A nanobody against arsenate reductase, one mutation at a time

The binder covered a surface of arsenate reductase, an enzyme from Alphaproteobacteria, made up of one side of a helix, the edge of a strand and the loops nearby. This surface mixed hydrophobic patches with polar and charged side chains. The binder was a nanobody (VHH) of 118 residues, and each chain is numbered sequentially here, without an antibody numbering scheme. All structures and outcomes were computed, and none has been tested by experiment.

Target sequence: MDNIKIYHNPKCSKSREALKLLNNKGLTIDIVLYMVNRLTYNDLKLILNKLNITPNELIRKNEKKYKELISIKNNPTDDDLINFMIDHPNLIQRPIVEIDGKIVVARPPEKILDLIKSNMSP

Starting binder sequence: QVQLQESGGGLVQPGGSLRLSCAASGSSFRPYTMGWYRQVPGKERELVATIDIGGDTDFADSARGRFTISRGNAKNTVYLQMNNLKPEDTAVYYCWSLRAGRRGIQTWGQGTQVTVSS

Predicted complex (target, then binder):
């Protein structure tokens, strides 16, 4: 289990729980602070492809900013939604955890344990 | 290279108090989050408390209401005030930081022993 990455928002309790689970296992973790260093369009495209979900499934719809953006632009395209998340990174579902190319949105954070188990097979 | 230096551990009676300090040293250090973990031998390391650069805190249930966490003026020092200590708080306490930068980097201190015993 060599390549562990978490897309982490320290202000999010689920993201903190996920990091705690990884730290408690003594794992070396590549932590991406996407609220500080914005993800690129290509970064998000890659994340979406690995997750095998649409931008509509990744974007947080309960945020005031999302509701504002869709009130301005009805029926946003997938490309529009990706750009919304680039410009407003709080709109990205979190945490996202990747272990050796396998990736989940860790909600609940316990999904990480399943991901760890699947990568520790002999 | 960032190094974390803990101080303030020791032996205390049940019901007593200790104040742990952790200072970061090294080049341009700007921690996004700092905090404390603890470990009893033979058990997993557990989170105790964290504080982010904006002052938001998080606590383990075992620490909530008894411990407080704060950062120093320069944001490179963290303090853990531990009150009403119990024998189950006996552990090695590790300072921890998450540095902002191109990517997040965790740094761990060497640990300081806290022993709560009559």
């Amino acid at each position: 289990m060599d390549n562990i990455k978490i897309y982490h928002n320290p202000k999010c309790s689920k993201s903190r729980e996920a990091l705690k689970l990884l730290n408690n296992k003594g794992l070396t973790i590549d932590i991406v602070l996407y609220m500080v260093n914005r993800l690129t369009y290509n970064d998000l495209k890659l994340i979406l492809n690995k997750l095998n979900i649409t931008p509509n499934e990744l974007i947080r719809k309960n945020e005031k900013k999302y509701k504002e953006l869709i009130s301005i632009k009805n029926n946003p395209t997938d490309d529009d939604l990706i750009n919304f998340m680039i410009d407003h990174p709080n709109l990205i579902q979190r945490p996202i955890v990747e272990i050796d190319g396998k990736i989940v949105v860790a909600r609940p954070p316990e999904k990480i344990l399943d991901l760890i188990k699947s990568n520790m097979s002999p | 290279q960032v190094q974390l230096q803990e101080s303030g551990g020791g032996l205390v009676q049940p019901g007593g108090s200790l104040r742990l300090s952790c200072a970061a040293s090294g080049s341009s250090f700007r921690p996004y989050t700092m905090g404390w973990y603890r470990q009893v031998p033979g058990k997993e390391r557990e989170l105790v408390a964290t504080i982010d650069i904006g002052g938001d805190t998080d606590f383990a249930d075992s620490a909530r209401g008894r411990f407080t966490i704060s950062r120093g003026n320069a944001k490179n020092t963290v303090y853990l005030q531990m009150n009403n200590l119990k024998p189950e708080d006996t552990a090695v306490y590790y300072c921890w930081s998450l540095r902002a930068g191109r990517r997040g980097i965790q740094t761990w201190g060497q640990g300081t022993q806290v022993t709560v015993s009559s």

In the starting model, the binder's framework lay against the target's helix. Binder Y37 and W108 packed on target N23, binder L47 rested on target K20, and binder E44 formed a salt bridge with target K25. The binder's CDR3 reached the strand around target I31, while Y32 in its CDR1 met the loops. Each design below was compared with the baseline, meaning the best design up to that point.

Y32F, in CDR1, was worth a look because it greatly improved predicted binding. The tyrosine had packed on target P10, L33 and V36, and the phenylalanine packed on the same residues, so the contacts alone did not explain the gain. Phenylalanine is tyrosine without the hydroxyl, and one reasonable inference is that this hydrophobic patch suited a ring with no polar group to bury. Y32F was carried forward as the baseline.

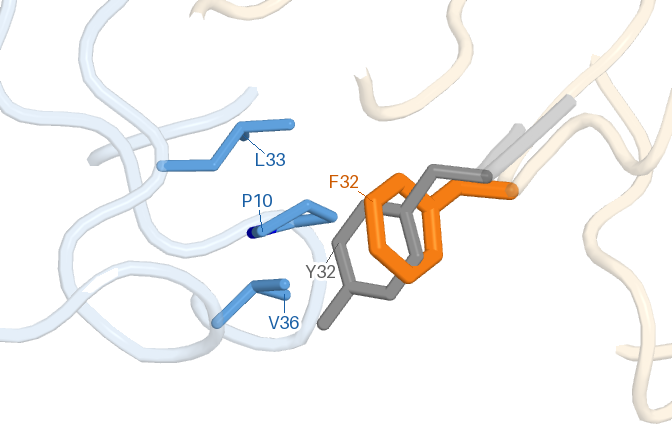
Y32F beside target P10, L33 and V36, with the old side chain in gray, the new one in orange and target residues in blue. Throughout, dashed lines are the polar contacts of just the one model drawn; the text counts only contacts that most of the models share.

When it came to L98I, in CDR3, predicted binding got much worse. The leucine had packed on target I31, but the isoleucine variant could not be placed on the target with confidence. The two side chains have the same size and similar hydrophobicity, which suggested that shape mattered: isoleucine branches closer to the backbone. The baseline kept L98.

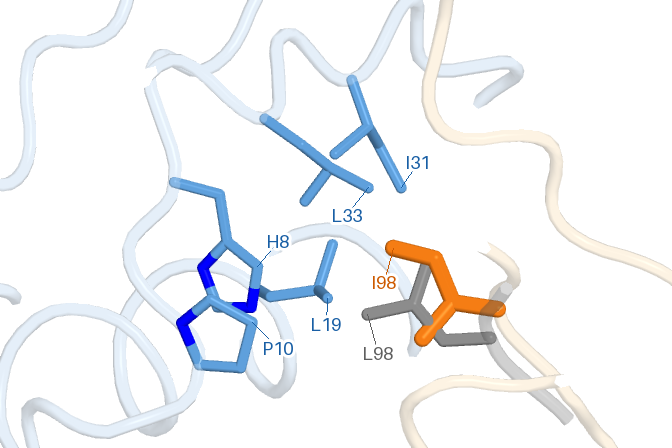
L98I with target H8, P10, L19, I31 and L33.

The D58Y variant, altered in CDR2, was predicted to bind less strongly than the baseline. The aspartate had only grazed target R16, whereas the tyrosine packed against it. More contact therefore did not mean a better design. A negative charge near an arginine can be useful even without close packing, and its removal may have cost more than the ring supplied.

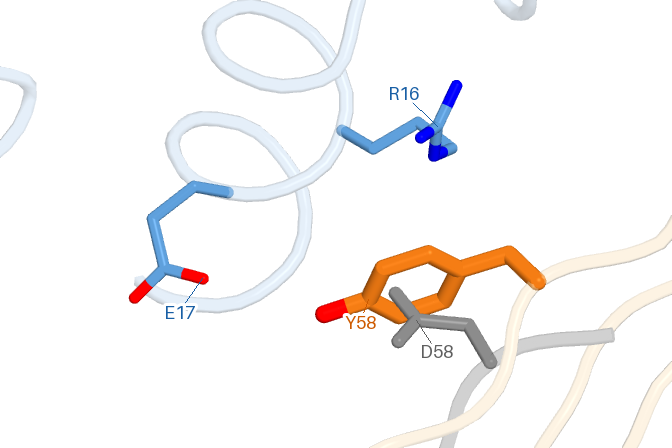
D58Y with target R16 and E17.

D58V was expected to lower affinity sharply. In place of the aspartate's light contact with target R16, there was no reliable binding arrangement to inspect. Valine, like tyrosine, removed the charge, and it offered no broad ring to lay against the arginine, which may be why it fared worse still. D58 stayed.

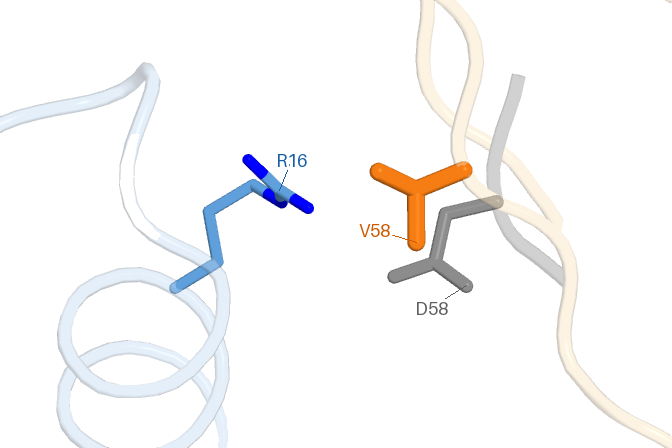
D58V with target R16.

G104L, in CDR3, deserved attention because it severely impaired modelled binding. The glycine had made a backbone-to-backbone hydrogen bond with target I31, and with leucine the position of the whole binder became uncertain. Such a bond needs the two main chains to lie close together. Glycine has no side chain to get in the way and can take conformations that other residues resist, so either property could have been at stake.

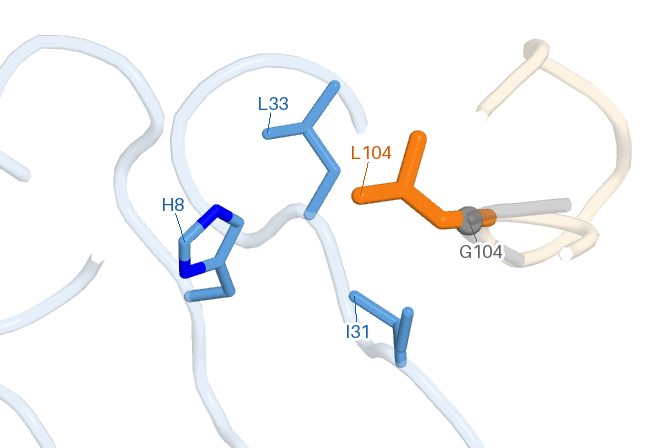
G104L with target H8, I31 and L33.

With F32V, predicted binding got worse. The binder's phenylalanine had covered target P10, L33 and V36, while the valine merely brushed P10. Valine is hydrophobic too, but it was apparently too short to span the patch. Taken with the tyrosine comparison, this pointed to a need for both size and nonpolar character, and F32 was retained.

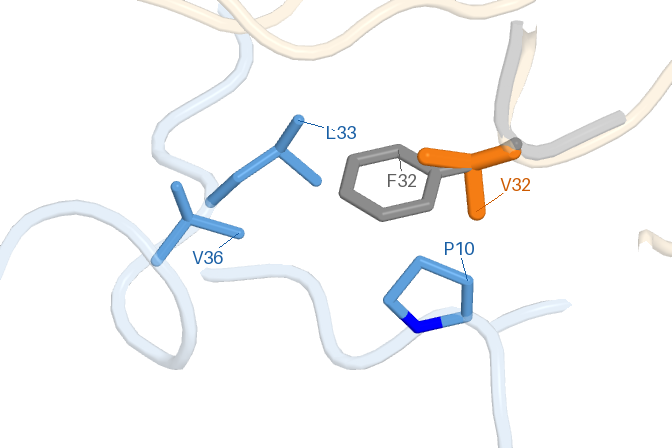
F32V with target P10, L33 and V36.

The L98Y variant was computed to bind far less strongly than the baseline. Leucine's packing on target I31 gave way to a complex too uncertain to interpret. The ring may have been too bulky, although the earlier result with isoleucine showed that size could not be the whole story. A requirement for leucine's particular shape would fit both.

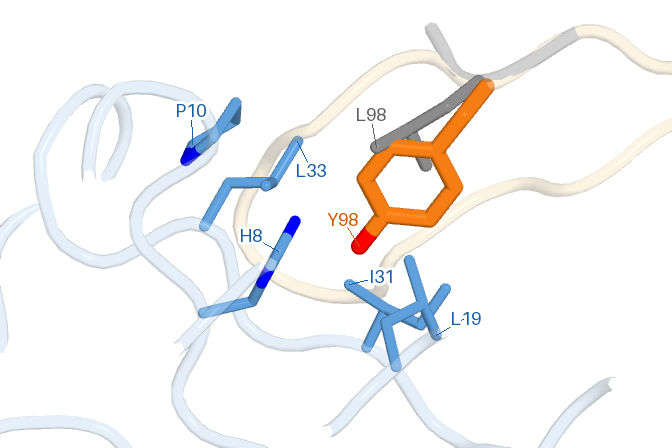
L98Y laid onto the earlier design's pose, with target H8, P10, L19, I31 and L33.

G104D was expected to reduce affinity greatly. The glycine's backbone bond to target I31 had no counterpart to examine, since the variant lacked a dependable docked structure. Aspartate is smaller than leucine and charged, yet the result was similar. That made the loss of glycine itself a likelier cause than the chemistry of its replacement.

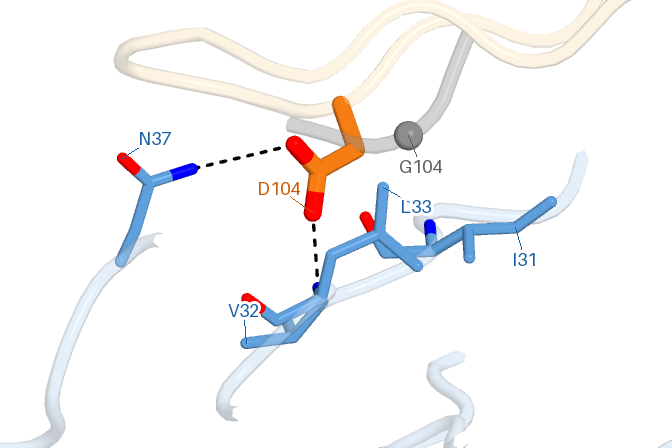
G104D with target I31, V32, L33 and N37.

G104N merited a look because it weakened predicted binding by a wide margin. The backbone bond to target I31 disappeared, and the asparagine made no consistent contact with the target. Next door, binder R103 lost its salt bridge with target D30 and also moved away from the like charge of target K5. Binder W96 gained packing on target L19, evidently without making up the difference. Even a neutral, polar side chain seemed to dislodge this stretch of CDR3, so G104 remained.

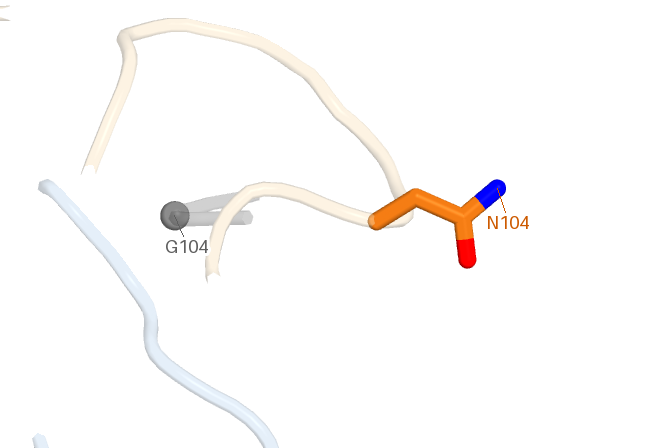
G104N, with the old binder laid onto the new pose and no target residue close enough to be drawn.

As for G101Q, also in CDR3, computed binding got much worse. Glycine and glutamine both made a backbone hydrogen bond to target N37, and elsewhere binder E44 lost its packing on target K25. These small differences did not account for so large a drop. The loop may have depended on glycine's flexibility, but that was only a conjecture, and the mutation was dropped.

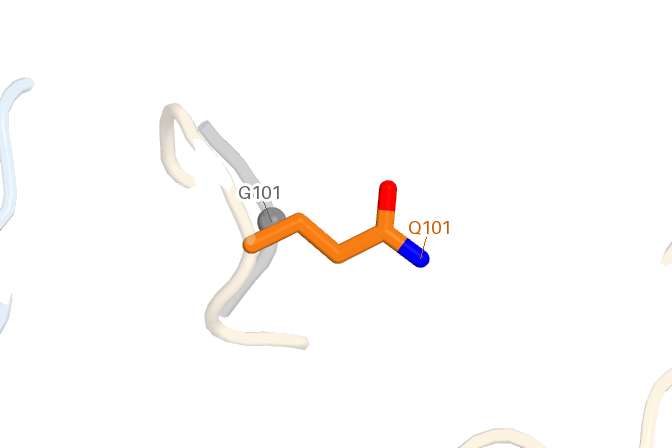
G101Q, with no target residue close enough to be drawn.

The L98Q variant was predicted to bind much more weakly than the baseline. Where leucine had rested on target I31, glutamine left no trustworthy model of the complex. A polar amide is a poor partner for a hydrophobic side chain. Since isoleucine and tyrosine had also fared badly, the position appeared to need leucine's shape as well as its hydrophobicity.

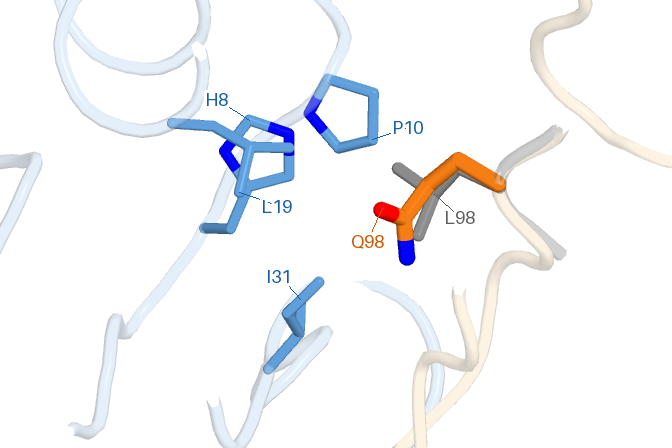
L98Q laid onto the earlier design's pose, with target H8, P10, L19 and I31.

G54D, in CDR2, was expected to raise affinity. The glycine had made no lasting contact with the target, whereas the aspartate formed a salt bridge with target K11. The new carboxylate probably helped by giving that positively charged loop residue a complementary partner. Unlike binder G101 and G104, this glycine could be replaced to advantage. The baseline became Y32F/G54D.

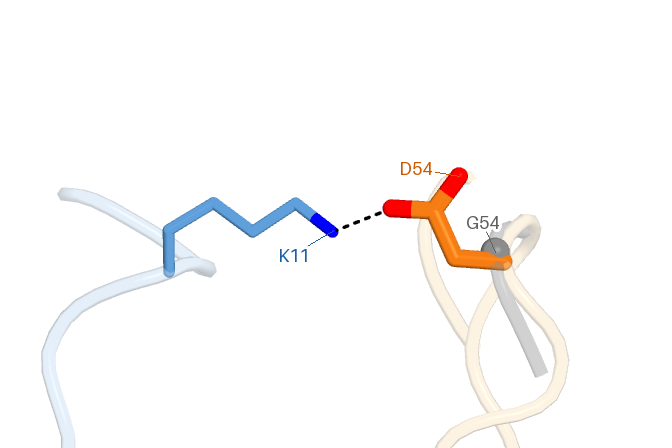
G54D with target K11.

R103K, in CDR3, was of interest because it left predicted binding about where it was. The arginine had packed on target D30, I31 and V32 and formed a salt bridge with D30, while lying near the like charge of target K5. Lysine kept only the salt bridge. Either the charge pair was what mattered, or the lost packing was offset by less repulsion from K5. With no clear gain, R103 stayed.

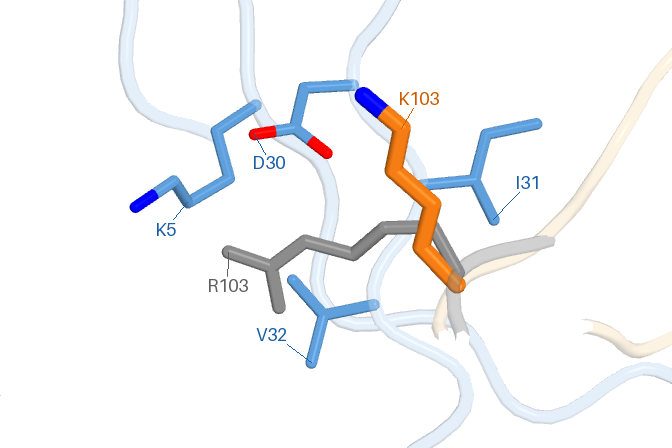
R103K with target K5, D30, I31 and V32.

When it came to D54Y, modelled binding got far worse. The tyrosine packed on target K11 but could not reproduce the aspartate's salt bridge. Binder R45 also lost its backbone hydrogen bond and packing with target N24, and binder R102 lost its backbone hydrogen bond to target N37. These wider losses suggested that the ring had shifted the binder as well as removing a useful charge. The baseline kept D54.

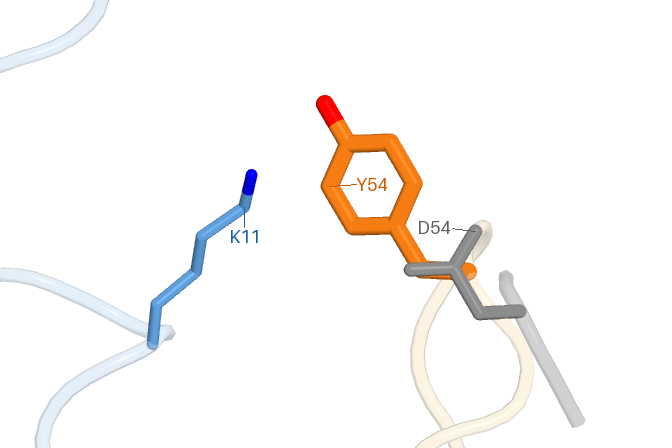
D54Y with target K11.

The A100L variant, changed in CDR3, was predicted to bind more strongly than the baseline. Alanine had scarcely reached target L33, while leucine packed on both P10 and L33. Binder F32 gave up its packing on L33 and gained packing on target K11, and binder R45 gained a hydrogen bond to the backbone of target N23. Binder G101 lost its backbone bond to target N37, and binder R103 no longer sat near target K5. Fuller coverage of the hydrophobic patch was a plausible source of the gain, though the rearrangements may have contributed. A100L joined the baseline.

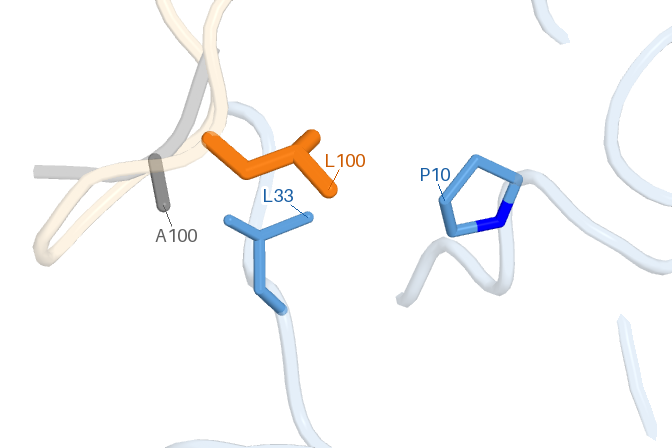
A100L with target P10 and L33.

G104K was expected to lower affinity steeply. Glycine had again supplied the backbone bond to target I31, and the lysine variant could not be positioned reliably. Hydrophobic, acidic, neutral polar and basic replacements had all done badly, which supported the inference that this position needed glycine. The baseline was unchanged.

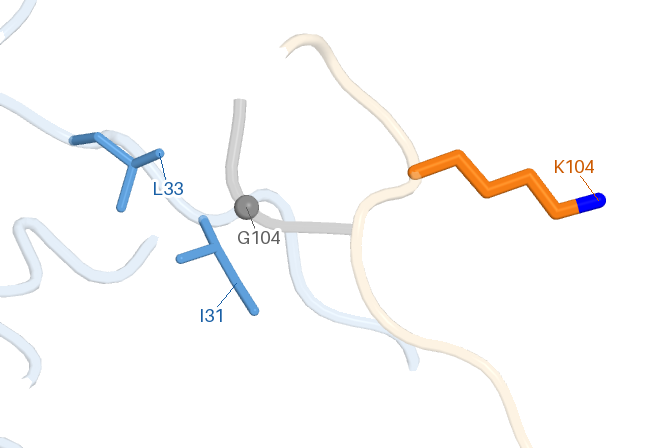
G104K laid onto the earlier design's pose, with target I31 and L33.

The best design overall was Y32F/G54D/A100L. Its predicted binding was far better than that of the starting nanobody, and its interface was modelled with confidence.

Final binder sequence: QVQLQESGGGLVQPGGSLRLSCAASGSSFRPFTMGWYRQVPGKERELVATIDIDGDTDFADSARGRFTISRGNAKNTVYLQMNNLKPEDTAVYYCWSLRLGRRGIQTWGQGTQVTVSS

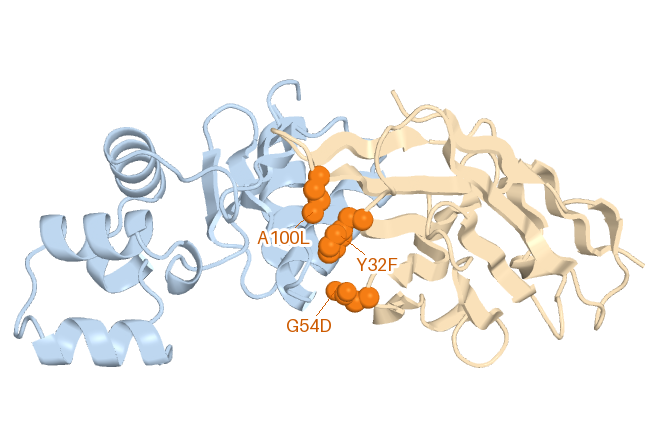
The whole final complex, with the target in pale blue, the binder in pale orange and the side chains that differ from the start as orange spheres.

For this target, the predictions favored substantial nonpolar side chains over the loop patch around P10 and L33, supplied by binder F32 and L100. They also favored acidic partners for the target's basic residues: in the final model, binder D52, D54 and D56 formed salt bridges with target K11, and binder D58 with target R16. Along the strand, they favored glycine at binder 104 for the backbone bond to target I31, leucine at binder 98, and either arginine or lysine at binder 103 opposite target D30. Binder Y37, E44, R45, L47, Q106 and W108 held the helix around target K20, N23, N24 and K25, though none was varied. The changes the predictions disfavored were shrinking the binder's ring at 32 or restoring its hydroxyl, trading D54 or D58 for uncharged side chains, putting glutamine at 101, and replacing L98 or G104, even with something that looked conservative.